# Nanobody substitutions against a DUF4398 domain

The target is a DUF4398 domain-containing protein from Gammaproteobacteria.

Target sequence: MLNSVKPHWRALSLPALLTMMFIALPGCSSTPKPVAEMSAAETALNSAENEDATKHAPVRMDRARQKMKQAKLELAKENYESAKRLAEEAQADAELAKAITAKAEADRAVSELENSIKVLREEIMRARKRQ

Starting nanobody, numbered sequentially: QVQLVESGGGLVQAGDSLRLSCAASGLTFSSYAMGWFRQAPGREREFVASIDTNGRTLYGTDSVKGRFAISRDNAKNTMYLQMNSLKPEDTAVYYCAADREGVFEGGADYWGQGTQVTVSS

The two are predicted to dock like this:
Amino acid sequence: MLNSVKPHWRALSLPALLTMMFIALPGCSSTPKPVAEMSAAETALNSAENEDATKHAPVRMDRARQKMKQAKLELAKENYESAKRLAEEAQADAELAKAITAKAEADRAVSELENSIKVLREEIMRARKRQ
Amino acid sequence: QVQLVESGGGLVQAGDSLRLSCAASGLTFSSYAMGWFRQAPGREREFVASIDTNGRTLYGTDSVKGRFAISRDNAKNTMYLQMNSLKPEDTAVYYCAADREGVFEGGADYWGQGTQVTVSS
Repeated sequence: MLNSVKPHWRALSLPALLTMMFIALPGCSSTPKPVAEMSAAETALNSAENEDATKHAPVRMDRARQKMKQAKLELAKENYESAKRLAEEAQADAELAKAITAKAEADRAVSELENSIKVLREEIMRARKRQ
Repeated sequence: QVQLVESGGGLVQAGDSLRLSCAASGLTFSSYAMGWFRQAPGREREFVASIDTNGRTLYGTDSVKGRFAISRDNAKNTMYLQMNSLKPEDTAVYYCAADREGVFEGGADYWGQGTQVTVSS
């Protein structure tokens, strides 16, 4: 009958330990250092600069650069959730600026082709009139 | 009806200064980002400067940033471009633009008719 001496003082230690663990975790950040997000944003910004996106989307590019600068400041403060969010926003703005630039360049190419067709038609008409 | 009317252009010598104005009517001026664009003959229109609803400024190139200053007066519904140390390369038609979103992507919501700036050497 020795097994009957026990469990209320051992049971009390388990709830008290779990309570202490939950109380002992105030204010700890659970967000990991956003290395991948910072790298993806830097890559997107560099790609947009190399494609001359500032020419066609100057305000969007400025927003991307400022968000990246702010992400780096938050990263240095170890504010990882803010740094991650700002890096993701910087990446999105840089990618949008590249898309705007690609559209503007495609529109220019179409316009140049339309002008070439117009010139060719005029030359054909002149050649026909000399007959 | 929205109108943007530029003024202050003209013919000047290299090194001179000019101040352009853009008077706006028919819109809630304080709710629009304002911008200046310019177009030289045979060239695409290029972004010069913008100022958002909070007064934050942006310039298109480092050469412009060191010489030009954009400002706005919401009480007068007017935007300005102070152009210092003018160069022959600055010769263009200057356009005022208003954009609600403040991004000027694909252009702007409203445009002025433009004012000619000619800088002789």

All structures and outcomes here are computed predictions, untested by experiment.

## The loops facing target Val59

The first mutant changed Ser50 to Lys in CDR2 and Gly102 to Ser in CDR3, and in silico it looked like a major downgrade from the starting reference. Both original residues had grazed target Val59, with Gly102 also brushing target Arg63. The mutant could not be placed reliably. Crowding was plausible, but neither substitution was tested alone.

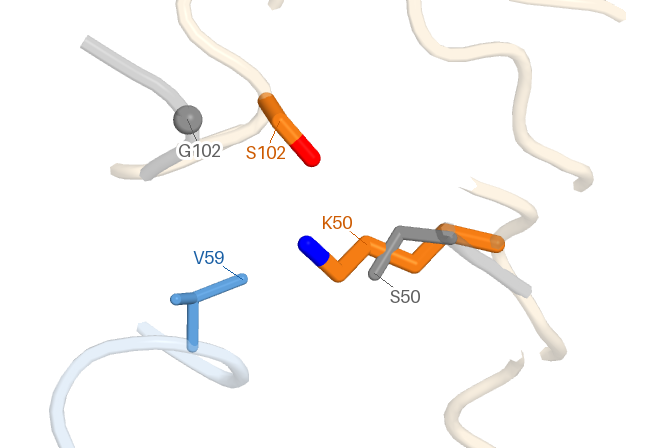
Ser50 to Lys and Gly102 to Ser near target Val59, with old side chains gray, new ones orange and target residues blue. In every panel, a dashed line is a polar contact in that particular model; the text goes by what most predictions agree on, which may be fewer bonds.

Between the reference and a mutant with Leu58 to Met and Phe104 to Arg, the reference was by far the better predicted binder. Leu58 had rested against target Pro58, Val59 and Asp62, while Phe104 skimmed Val59. No dependable binding geometry emerged. Extra flexibility at 58 or positive charge near the target's arginines could have been responsible.

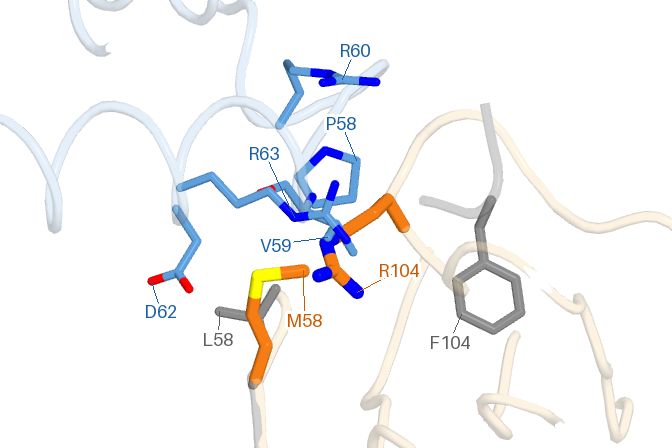
Leu58 to Met and Phe104 to Arg, overlaid on the earlier pose, with target Pro58, Val59, Arg60, Asp62 and Arg63.

## Around target Arg60 and Asp62

Changing Glu105 to Pro in CDR3 gave a much weaker predicted grip than the reference's. The glutamate had formed a salt bridge with target Arg60 and lain against both it and Ile100. Proline removes the charge and constrains the backbone, which may explain why the mutant's placement was uncertain.

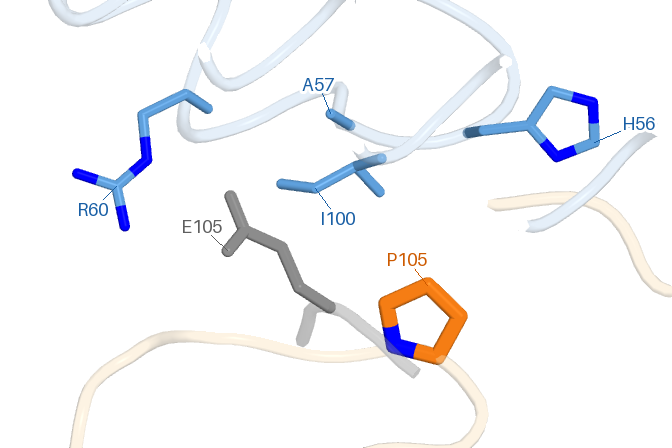
Glu105 to Pro, overlaid on the earlier pose, with target His56, Ala57, Arg60 and Ile100.

Arg56 to Pro, in CDR2, looked like a downgrade in the calculations. The arginine had made a salt bridge with target Asp62, which proline cannot do, and the mutant had no well-defined position on the target.

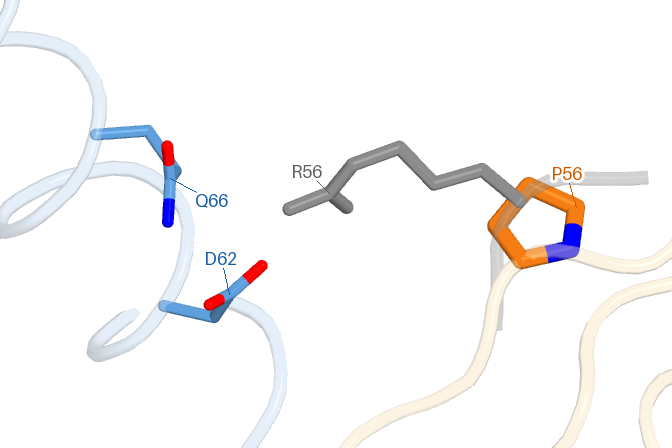
Arg56 to Pro beside target Asp62 and Gln66.

Comparing Glu105 to Leu with the reference, the predictions strongly favored the reference. Leucine might suit target Ile100 but cannot pair with Arg60, and no convincing complex formed. Since it lacks proline's backbone constraint, lost charge became the likelier shared explanation.

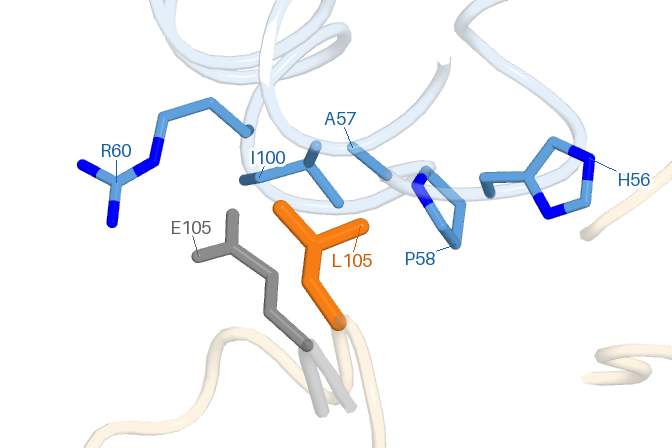
Glu105 to Leu, overlaid on the earlier pose, with target His56, Ala57, Pro58, Arg60 and Ile100.

Arg56 to Leu was predicted to hold the target less firmly than the reference. Like proline, it left the binding geometry unresolved, suggesting that this version of the nanobody relied on the salt bridge to target Asp62.

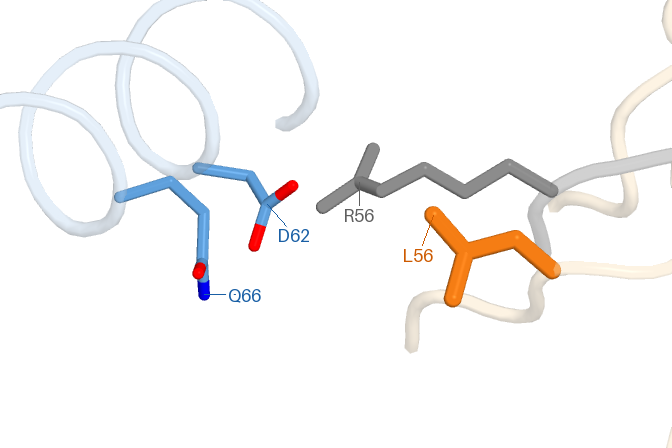
Arg56 to Leu beside target Asp62 and Gln66.

Tyr59 to Phe in CDR2, together with Glu105 to Asp, computed as an upgrade and became the reference. Neither aromatic residue touched the target consistently. Asp105 kept the salt bridge with target Arg60 and the packing against it and Ile100. Elsewhere, the binder's framework Glu44 gained packing and a salt bridge with target Arg108, and its Val103 settled against target Val59. The shorter acid may have drawn the partners closer, but the credit could not be divided.

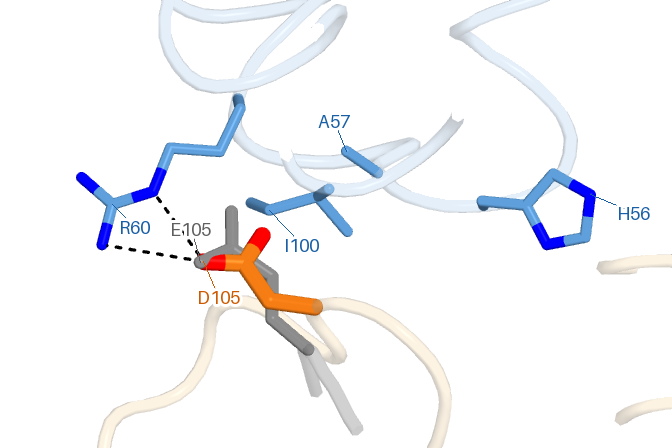
Glu105 to Asp with target His56, Ala57, Arg60 and Ile100.

## Along CDR3

Set against this reference, Val103 to Leu was the better predicted binder and was carried forward. Both side chains nestled against target Val59, and leucine's longer reach may have fitted that hydrophobic spot better. The contacts alone did not explain the gain: binder Asp105 even lost its packing against target Arg60, while keeping the salt bridge.

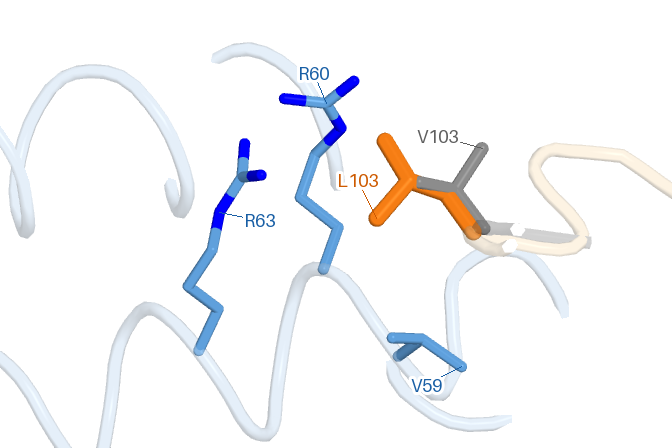
Val103 to Leu with target Val59, Arg60 and Arg63.

Gly102 to Ala with Phe104 to Tyr gave a far looser modelled grip than the reference. Gly102 had lightly touched target Val59, and Phe104 now leaned on target Pro58. Adding just a methyl and a hydroxyl left no trustworthy placement, perhaps because the loop had little room or needed glycine's flexibility.

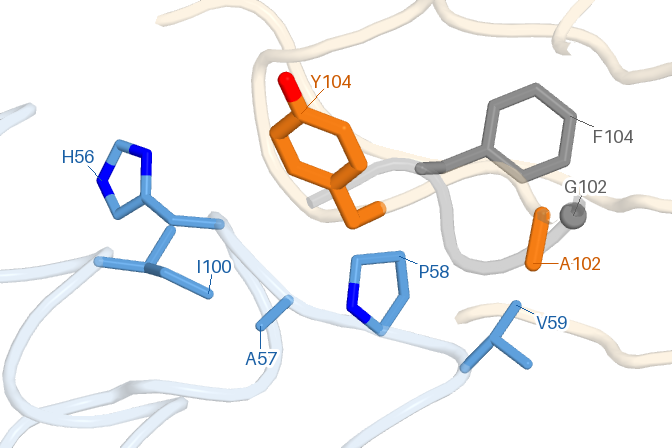
Gly102 to Ala and Phe104 to Tyr, overlaid on the earlier pose, with target His56, Ala57, Pro58, Val59 and Ile100.

Asp105 to Pro came out as a steep downgrade in silico. Aspartate had paired with target Arg60 and rested on Ile100. Without it, the complex was again poorly defined, consistent with a need for negative charge here.

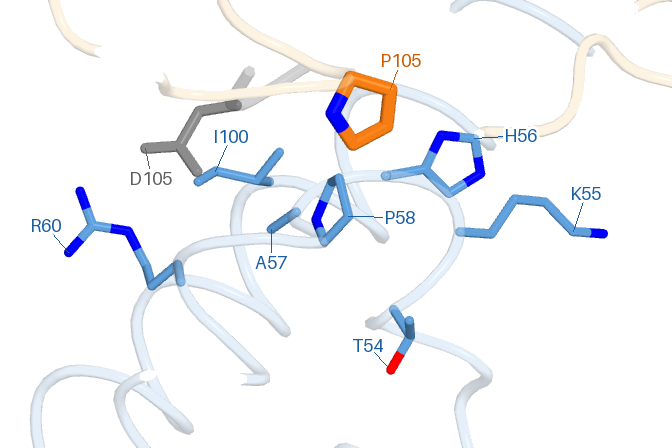
Asp105 to Pro, overlaid on the earlier pose, with target Thr54 through Pro58, Arg60 and Ile100.

## CDR2 and the Val59 patch

Of the reference and the Leu58 to Phe mutant, the mutant was expected to bind better, and it became the new reference. Phenylalanine covered target Val59 and Asp62, as leucine had. New hydrogen bonds involving backbone atoms linked binder Thr57 to target Gln66, binder Phe59 to target Asp62, and binder Gly60 to target Arg65. The broad, flat ring probably seated this stretch more closely against the target helix.

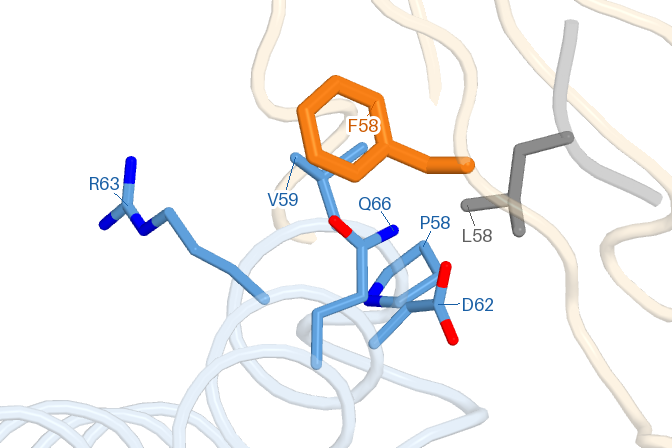
Leu58 to Phe with target Pro58, Val59, Asp62, Arg63 and Gln66.

Ser50 to Phe yielded a much weaker predicted hold than the reference. The ring pressed against target Val59, which serine had only grazed, but the nanobody shifted. Binder Phe58 lost that valine, and Thr57 and Phe59 lost their hydrogen bonds. Regaining contacts from binder Arg56, Phe104 and Asp105 to target Asp62, Pro58 and Arg60, respectively, did not compensate. The added bulk apparently displaced a better arrangement.

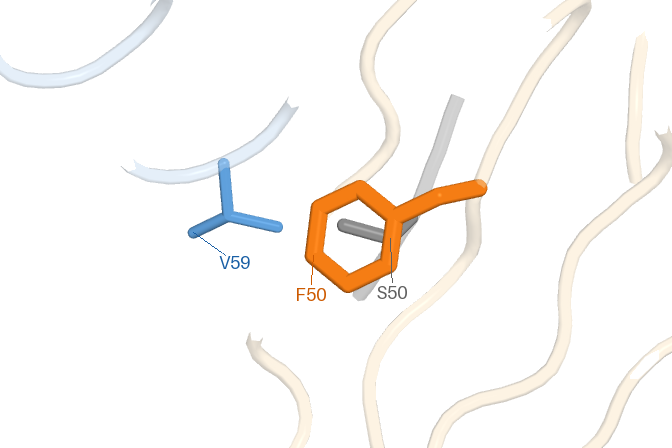
Ser50 to Phe beside target Val59.

Phe59 to Val with Leu103 to Ile was a large computed downgrade. Ile103 only skimmed target Val59, Arg60 and Arg63, whereas leucine had sat snugly on Val59. Binder residue 59 lost its backbone hydrogen bond to target Asp62, and the neighboring bonds to target Gln66 and Arg65 disappeared too. Both new side chains branch close to the backbone, which might have spoiled the fit, though their effects were not separated.

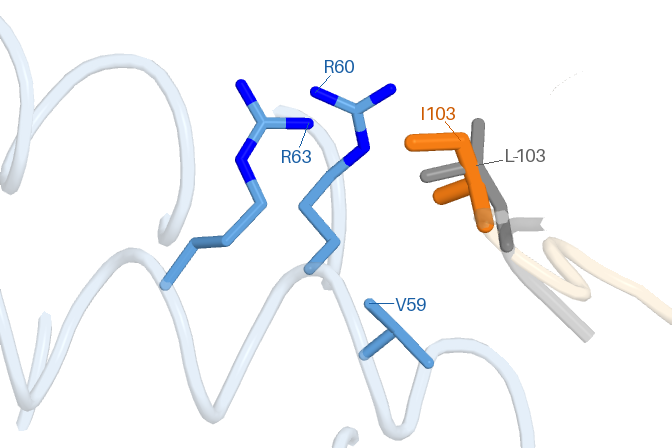
Leu103 to Ile with target Val59, Arg60 and Arg63.

## CDR3 near target His56

When Asp105 to Pro was tried on the Phe58 reference, the predictions preferred the reference by a wide margin. Proline gave up target Arg60 and Ile100 and merely brushed His56, Ala57 and Pro58. The nanobody moved, losing its Glu44 salt bridge to target Lys55 and its Thr57 and Phe59 hydrogen bonds. Binder Arg56 paired with target Asp62 and Leu103 met target Arg60 and Arg63, but these apparently could not replace the acidic anchor.

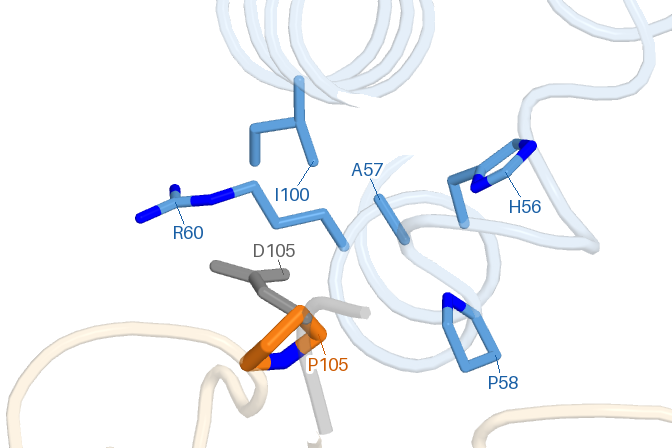
Asp105 to Pro with target His56, Ala57, Pro58, Arg60 and Ile100.

Gly106 to Ser was predicted to grip about as firmly as the reference and was not kept. Both residues formed a backbone-to-backbone hydrogen bond with target His56, an interaction that needs no particular side chain. Binder Leu103 gained contact with target Arg60, without apparent benefit.

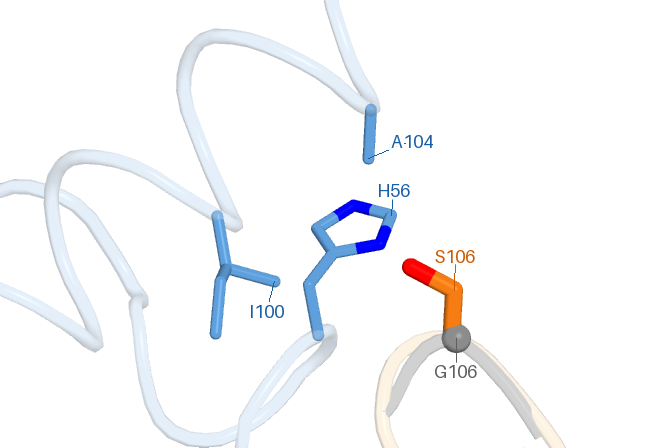
Gly106 to Ser with target His56, Ile100 and Ala104.

## What this target wants

The best design carried Leu58 to Phe, Tyr59 to Phe, Val103 to Leu and Glu105 to Asp. It was predicted to bind far better than the starting nanobody, with a confidently modelled interface.

Final sequence: QVQLVESGGGLVQAGDSLRLSCAASGLTFSSYAMGWFRQAPGREREFVASIDTNGRTFFGTDSVKGRFAISRDNAKNTMYLQMNSLKPEDTAVYYCAADREGLFDGGADYWGQGTQVTVSS

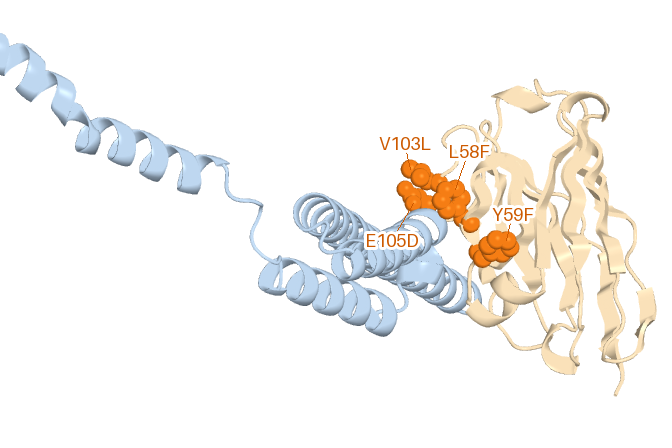
The final complex, with the target pale blue, the binder pale orange and side chains that differ from the start as orange spheres.

The predictions favor an acid at binder position 105, paired with target Arg60 and resting on Ile100. They favor hydrophobic cover for target Val59 from binder Phe58 and Leu103, with binder residues 57, 59 and 60 close enough for backbone hydrogen bonds to target Gln66, Asp62 and Arg65. The binder's framework contributes Glu44 opposite target Lys55 and Phe47 against target Pro58, though neither was varied. Glycine and serine both suit binder position 106, beside target His56.

On the binder, the predictions argue against proline or leucine at 105 and bulk at 50. They also suggest caution in changing Gly102 or Phe104, which were altered only in double mutants. Replacing Arg56 hurt the starting design, although its salt bridge was not part of the final interface.